# Reshaping a minibinder against a Planomicrobium NUDIX protein

The target is a NUDIX domain-containing protein from Planomicrobium.

Target sequence: MYFEKLLSSEEKTEGVGKTVHRTAARAVITRNGKILLVRSARGTYGLPGGGVEEGESYAEALLREVAEETGYINCEVKNKIGVVTERRKDRFEENTYFQMVSHYYLCDLLDDSKASQQPEDYEWEPGTAAVWVEPDQAIRENRVALEQDEGQVFIRRENFVLAEVLCNFDNLRKMKAEI

Starting binder: MSRKIKYKIAKDVIKEIKEILDDPKEYEKAKNEILDILIDGGYTVKTFEEENEKYLKFLRKKK

The predicted pose of the binder on its target:
């Protein structure tokens, strides 16, 4: 499987002033019909991932983000399975648009080892946790959250990917086994 | 870790927002905006810091 999707809030984003570009890498980790997601205190679900820091490969960024957001320290990056581009008006600057390109990779946990927490780690986002959840349940809960706050544009991105995972579990399982 | 640094930045910005905004509803909206940027996860430490500075400038102009 390989998905490509453009999510745009306005069709007339070309030809406007400047565009601020962001690039992220995000991990698809599945086990026994479930996917590893980060659940926010507001009840929204997202795939582990984030921006690629200076000097990192995509693989290094993915392993770092998985460890930081889920605690799992033994993760392997496998196939790239999709790209989602999102484009919207910048929240604060006129004639400025925001474009994020998210690169999605199939990843596996090699074991269940987790990082030890330090005392300062207790200052993590309260109510945020990594969870194993069925994709259709996460999609439904995300849709409810979006109906309450349409400003959470990233929910549309994540629900698209969750739907692709749900519809393609057999293909993803085969890709994991071949490596 | 990058996430810890971003979370610390977010906490500091939220404190500043509380000093700028008197209305509890406006404060909760602004706080949730910062947390949504953090959760979205497409930012480096540098770009997350830049985005939050833009937001603070925007809020201060409204005051």
């Amino acid at each position: 499987m390989y998905f490509e999707k453009l999510l745009s809030s306005e069709e007339k984003t070309e030809g406007v002033g400047k565009t601020v570009h962001r690039t992220a890498a995000r991990a698809v980790i599945t086990r026994n019909g479930k996917i590893l997601l980060v659940r926010s205190a507001r009840g929204t679900y997202g795939l582990p991932g984030g921006g690629v820091e200076e000097g990192e490969s995509y693989a290094e960024a993915l392993l770092r983000e998985v460890a930081e957001e889920t605690g799992y320290i033994n993760c392997e990056v496998k196939n790239k399975i999709g790209v989602v581009t999102e484009r919207r008006k910048d929240r604060f600057e006129e004639n400025t648009y925001f474009q994020m390109v998210s690169h999605y990779y199939l990843c596996d946990l090699l074991d269940d080892s987790k990082a030890s927490q330090q005392p300062e780690d207790y200052e993590w986002e309260p109510g945020t946790a990594a969870v194993w959840v069925e994709p259709d349940q996460a999609i439904r809960e995300n849709r409810v959250a979006l109906e309450q706050d349409e400003g959470q544009v990233f929910i549309r991105r994540e629900n698209f990917v969750l739907a692709e995972v749900l519809c393609n579990f057999d293909n993803l399982r085969k890709m994991k086994a071949e490596i | 870790m990058s996430r810890k640094i971003k979370y610390k930045i977010a906490k500091d910005v939220i404190k500043e927002i509380k000093e700028i905004l008197d209305d509890p509803k406006e404060y909760e909206k602004a706080k949730n905006e910062i947390l949504d940027i953090l959760i979205d996860g497409g930012y480096t430490v540098k770009t997350f810091e830049e985005e939050n500075e833009k937001y603070l400038k925007f809020l201060r102009k409204k005051k």

All structures and binding effects described here are computational predictions, with no experimental measurements behind them.

## Round 1: T44K+T47Q

T44K+T47Q is predicted to impair binding. In the starting binder, loop residue Thr44 rests against target Glu53, and Thr47 in helix 3 meets target Arg22. Both replacements are longer and more flexible, but the variant cannot be placed reliably, so its contacts offer no explanation. The starting design stays.

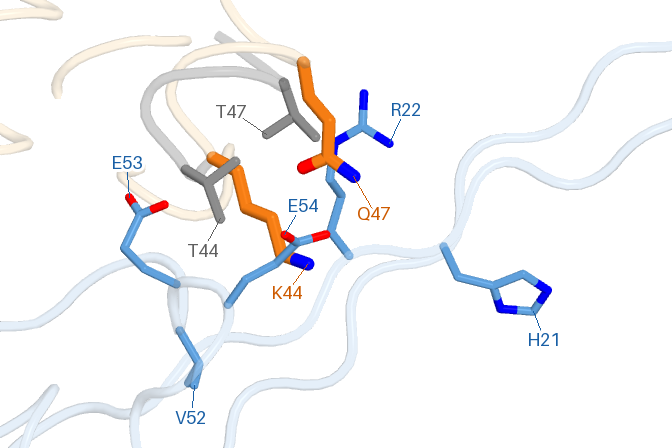
T44K+T47Q near target Arg22 and Glu53, with old side chains in gray, new ones in orange and target residues in blue. Throughout, dashed lines are the polar contacts of just the one model drawn; the description keeps to bonds found in a majority of the models.

## Round 2: D36N+K54R

With D36N+K54R, computed binding drops sharply. Binder Asp36 in helix 2 forms a salt bridge with target Arg42, while Lys54 in helix 3 forms one with target Asp90. Asparagine removes a charge, and arginine keeps one on a bulkier group. No dependable complex emerges, neither substitution can be singled out, and the pair is dropped.

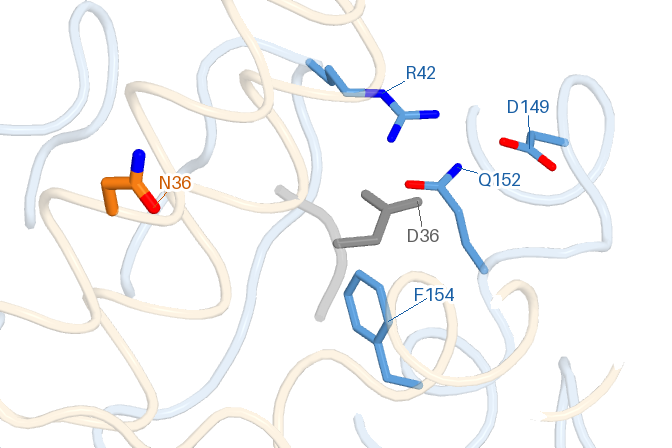
D36N, overlaid on the earlier design's pose, with target Arg42, Asp149, Gln152 and Phe154.

## Round 3: L38Y+T47S

L38Y+T47S is expected to enhance affinity. Binder Leu38 in helix 2 only grazes target Glu125, whereas the longer tyrosine lies against it. The smaller Ser47 keeps threonine's contact with target Arg22. Tyrosine's reach is a plausible source of the gain, though this round cannot separate the substitutions. Both are carried forward.

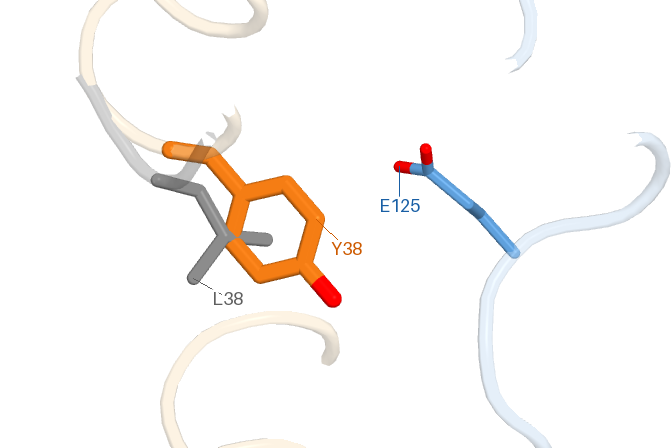
L38Y beside target Glu125.

## Round 4: M1A+D36N

M1A+D36N ranks better and becomes the best design so far. At the binder's N-terminus, Ala1 keeps the backbone hydrogen bond to target Glu68. Asp36 had paired with target Arg42 at the cost of sitting near the negative Asp149. Neutral Asn36 hydrogen-bonds to both and contacts target Gln152 and Phe154.

An amide may suit this patch of mixed charge, although M1A could contribute. The result also suggests that round 2's loss involved K54R or that particular combination.

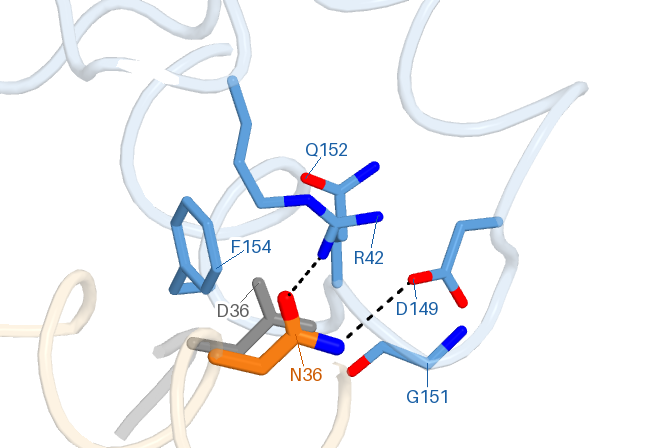
D36N among target Arg42, Asp149, Gly151, Gln152 and Phe154.

## Round 5: Y38I

Y38I is predicted to be damaging. In the best design so far, binder Tyr38 both leans on target Glu125 and hydrogen-bonds to it. Isoleucine, shorter and without a hydroxyl, makes no lasting target contact, and neighboring Leu35 loses touch with target Arg42. This lone substitution supports the idea that reach and a polar tip help here, and Tyr38 stays.

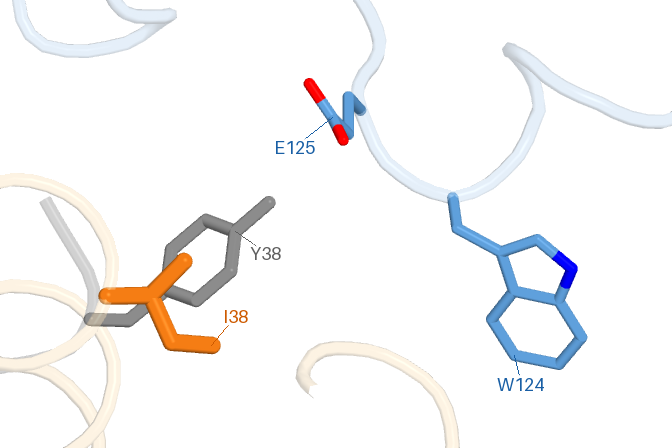
Y38I near target Trp124 and Glu125.

## Round 6: F58L

F58L leaves computed binding about the same. Binder Phe58 in helix 3 sits against target Phe92, and leucine preserves that contact while nearby salt bridges rearrange. A nonpolar side chain seems sufficient even without an aromatic ring. With no clear gain, Phe58 is kept.

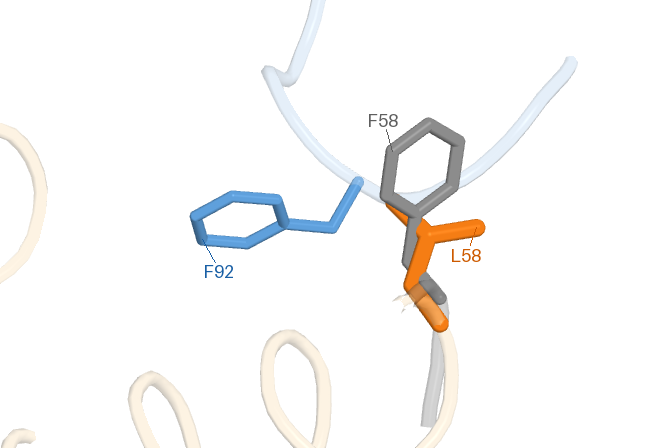
F58L beside target Phe92.

## Round 7: V45I+K54E

V45I+K54E is expected to reduce affinity. At the start of binder helix 3, valine and isoleucine alike only brush target Glu53. The charge reversal changes more: Glu54 still touches target Phe92, but loses lysine's salt bridge to Asp90 and brings a negative charge close to Glu93. A mismatch with this acidic target loop is the likelier cause, though it is not isolated. Neither substitution is kept.

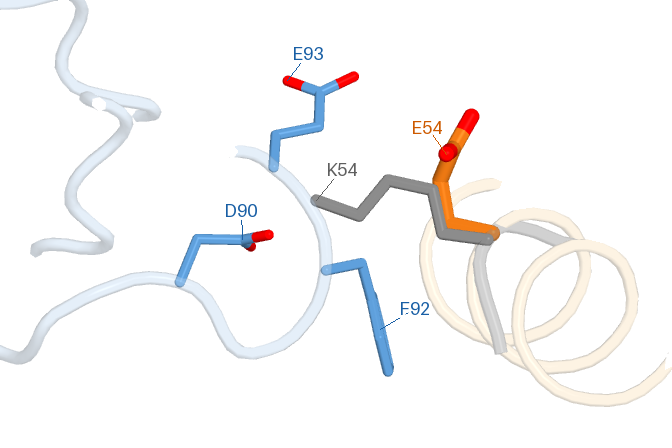
K54E with target Asp90, Phe92 and Glu93.

## Round 8: E33D+Y43D

Computed binding goes down with E33D+Y43D. In binder helix 2, Asp33 retains glutamate's salt bridge to target Arg91. In the following loop, Asp43 gains a salt bridge to target Arg22 but gives up tyrosine's contacts with Phe98 and Met100. The new ion pair may be poor compensation for uncovering those nonpolar side chains. The pair is set aside.

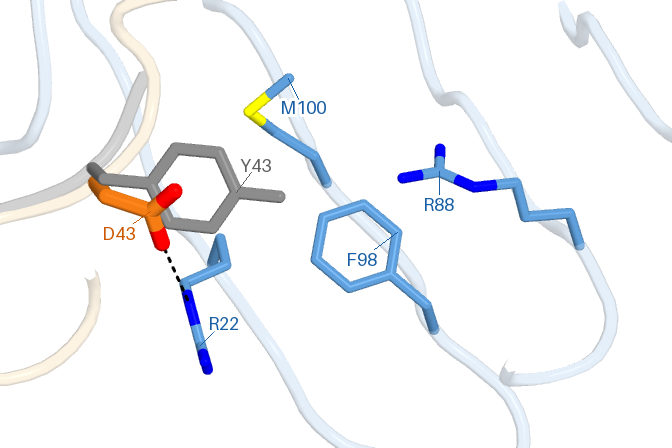
Y43D among target Arg22, Arg88, Phe98 and Met100.

## Round 9: Y38L+F58K

Y38L+F58K ranks far worse and is discarded. Leucine cannot supply binder Tyr38's hydrogen bond to target Glu125, and lysine puts a charge where Phe58 met target Phe92. Either could matter, given rounds 5 and 6, but the modelled complex is too uncertain to show what replaces those contacts.

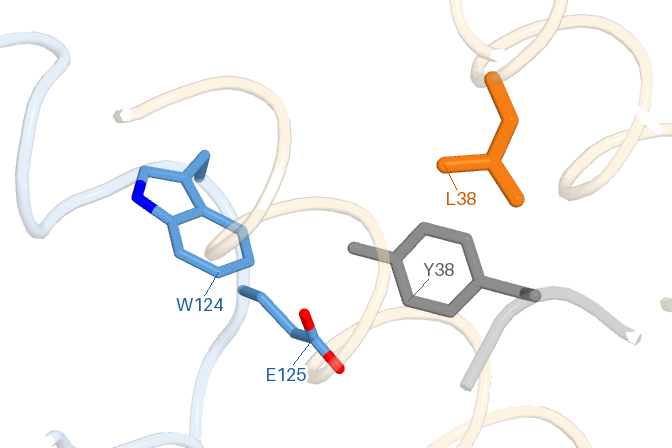
Y38L, overlaid on the earlier design's pose, near target Trp124 and Glu125.

## Round 10: R3G+V45A

R3G+V45A is predicted to impair binding. Arg3 in binder helix 1 forms salt bridges with target Glu69 and Glu125; glycine loses them and scarcely reaches Glu68. Ala45 gives up only valine's marginal contact with target Glu53, and binder Tyr38's hydrogen bond also disappears. Removing a positive side chain from acidic surroundings probably matters most, though both substitutions could contribute. Neither is adopted.

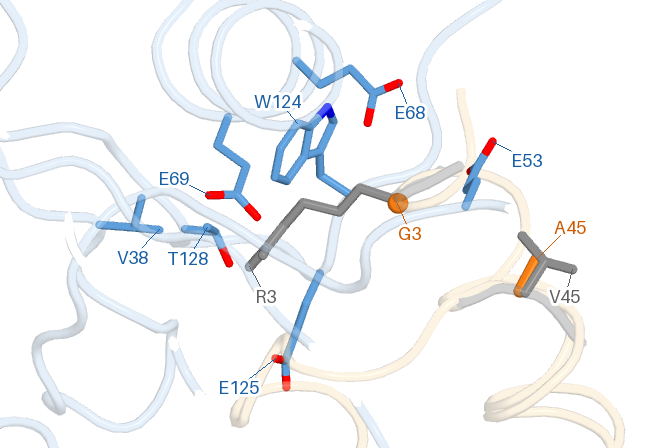
R3G+V45A with target residues including Glu53, Glu68, Glu69 and Glu125.

## Round 11: A1P+E33D

A1P+E33D is predicted to be tolerated, with essentially no change. Binder Pro1 rests against target Glu68 in place of alanine's backbone hydrogen bond, and Asp33 again pairs with target Arg91. The apparent tolerance of E33D points further toward Y43D as the problem in round 8. The best design so far is unchanged.

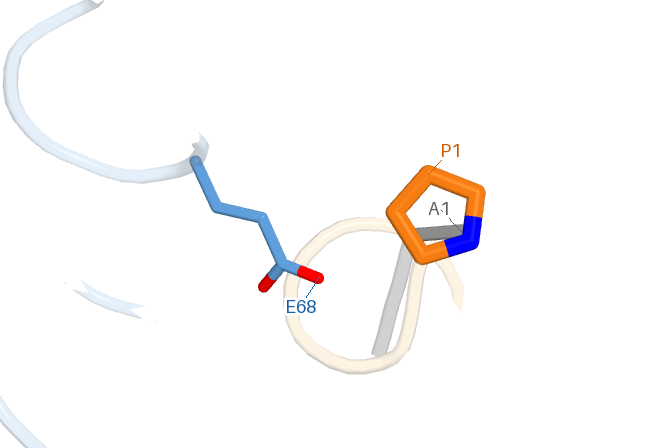
A1P beside target Glu68.

## Round 12: I39D

I39D is predicted to improve binding. Ile39 in binder helix 2 makes nonpolar contact with target Ser40, Arg42 and Phe154. Aspartate stays against Phe154 and forms a salt bridge with Arg42, while binder Leu35 gains a backbone hydrogen bond to the same arginine. Binder Asn36 loses its bond to target Asp149, but giving Arg42 a charged partner again appears to outweigh that. Asp39 is carried forward.

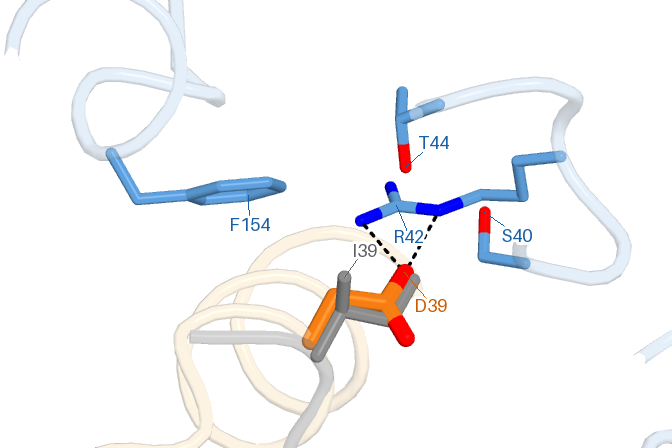
I39D among target Ser40, Arg42, Thr44 and Phe154.

## Round 13: Y55P

Y55P is expected to reduce affinity severely. Binder Tyr55 lies within helix 3, against target Phe92. Proline removes the aromatic ring and lacks the backbone NH that a helix needs, so it may disturb both contact and fold. There is no trustworthy placement to check this against. Tyr55 remains.

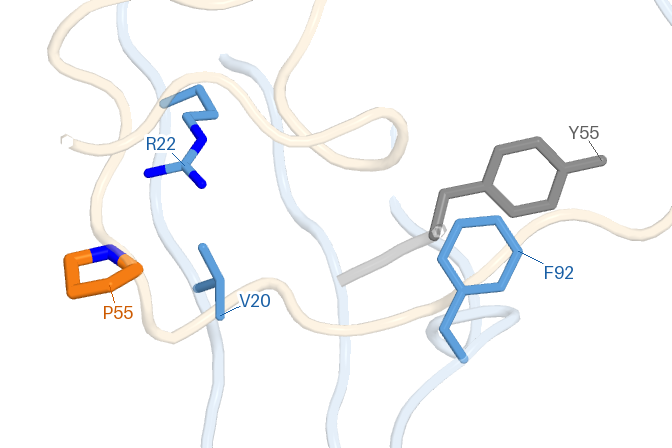
Y55P, overlaid on the earlier design's pose, with target Val20, Arg22 and Phe92.

## Round 14: K11I

K11I ranks about level with the best design so far. Lys11 in binder helix 1 touches target Trp124, while isoleucine has no persistent partner on the target. That contact evidently adds little to the prediction, and the substitution is not taken up.

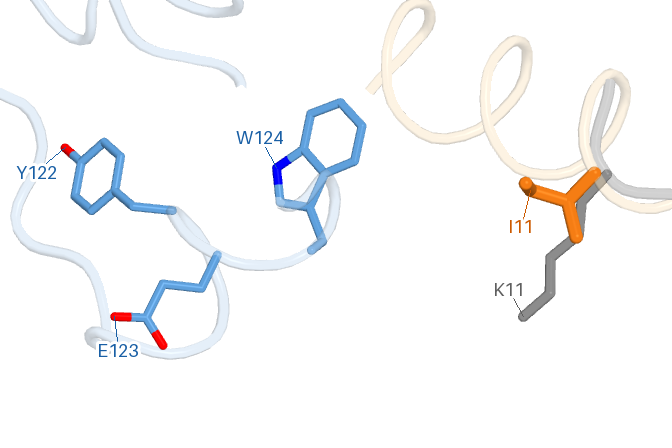
K11I near target Tyr122, Glu123 and Trp124.

## Round 15: N36H+E51Q

Computed binding goes up with N36H+E51Q. Binder His36 gives up asparagine's hydrogen bond to target Arg42 and forms one with Asp149. It keeps the bond to the backbone of target Gly151, and its ring settles against Asp149, Gly151 and Gln152.

In binder helix 3, Gln51 removes a negative charge near target Asp90 and contacts Phe98. A closer fit and reduced repulsion may both help, even though binder Arg3 loses its salt bridge to target Glu125. Both substitutions are kept.

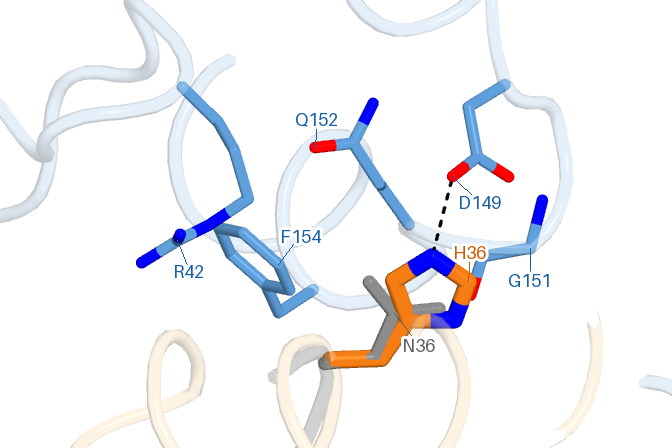
N36H among target Arg42, Asp149, Gly151, Gln152 and Phe154.

## Round 16: G42Y+Q51P

G42Y+Q51P is predicted to be highly damaging. Binder Gly42, in the loop after helix 2, makes a backbone-to-backbone hydrogen bond with target Gly51. Tyrosine loses it, instead hydrogen-bonding to target Glu86 and touching Phe98 and Met100, while binder Tyr43 loses its own contact with Met100.

Binder Pro51 leaves target Phe98 and only skims Phe92, and the salt bridge from Lys54 to target Asp90 breaks. A crowded loop, a distorted helix or both could be responsible. The pair is rejected.

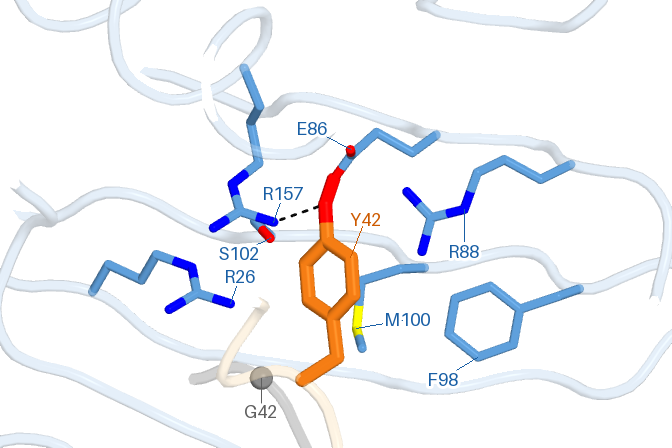
G42Y with target residues including Arg26, Glu86, Phe98 and Met100.

## Round 17: K4T+T44M

K4T+T44M ranks worse and is not retained. Thr4 in binder helix 1 touches target Tyr122, Glu123 and Trp124, as lysine did. Binder Met44 likewise keeps threonine's contacts with target Gly51 and Glu53. The contacts do not explain the decline.

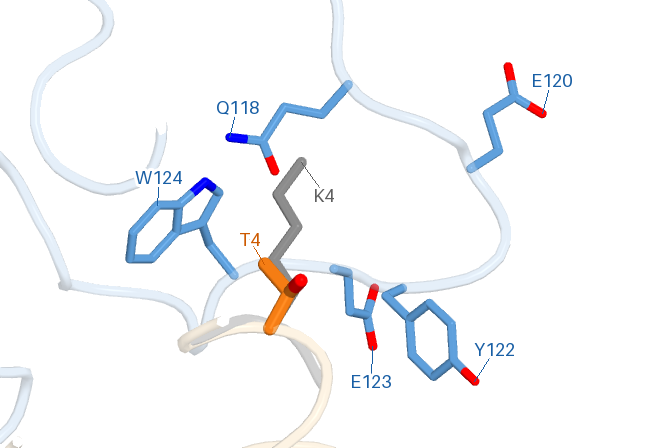
K4T near target Tyr122, Glu123 and Trp124.

## The final design

The best design overall comes from round 15 and carries M1A+D36H+L38Y+I39D+T47S+E51Q. It ranks far better than the start, and its interface is predicted with confidence.

Final binder: ASRKIKYKIAKDVIKEIKEILDDPKEYEKAKNEILHIYDDGGYTVKSFEEQNEKYLKFLRKKK

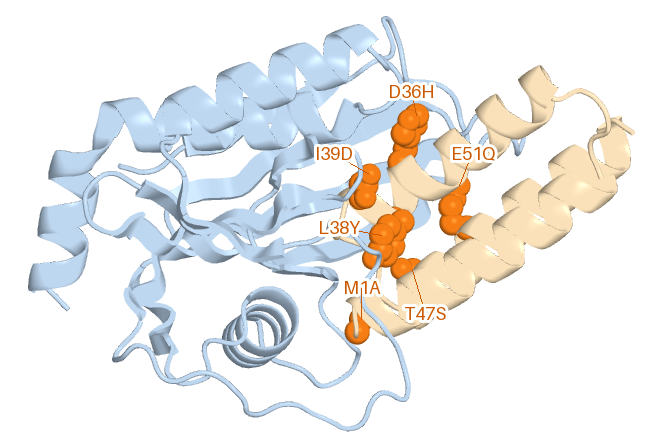
The whole final complex, with the target in pale blue, the binder in pale orange and side chains that differ from the start as orange spheres.

## What the target wants from a binder

Along binder helix 2, the predictions favor acids facing the target's arginines: Asp39 at Arg42, and glutamate or aspartate at position 33 for Arg91. Binder Asp40 pairs with target Arg26 and Arg157, though it was never varied. Position 36, beside target Asp149, appears to prefer a nonacidic hydrogen-bonding side chain such as histidine or asparagine. Tyrosine is favored over isoleucine at position 38, although its contact with target Glu125 is not evident in the final model.

In the binder's central loop, the predictions support keeping Gly42 for its backbone bond to target Gly51, and Tyr43 to cover target Phe98 and Met100. Helix 3 does best with Tyr55 and a nonpolar residue at position 58 against target Phe92, Lys54 toward Asp90 and Glu93, and neutral Gln51 beside Phe98. On helix 1, Arg3 supplies a positive partner for target Glu69, and Lys4 and Tyr7 lie along the loop around Trp124. Binder positions 1 and 11 seem more forgiving.

The predictions argue against prolines within helix 3, acids facing the target's Asp90 loop, and charges in place of the aromatic residues at binder positions 43 and 58. They also urge caution with longer side chains at positions 42, 44 and 54. Much of this evidence comes from paired substitutions, so the preferences at individual positions remain provisional.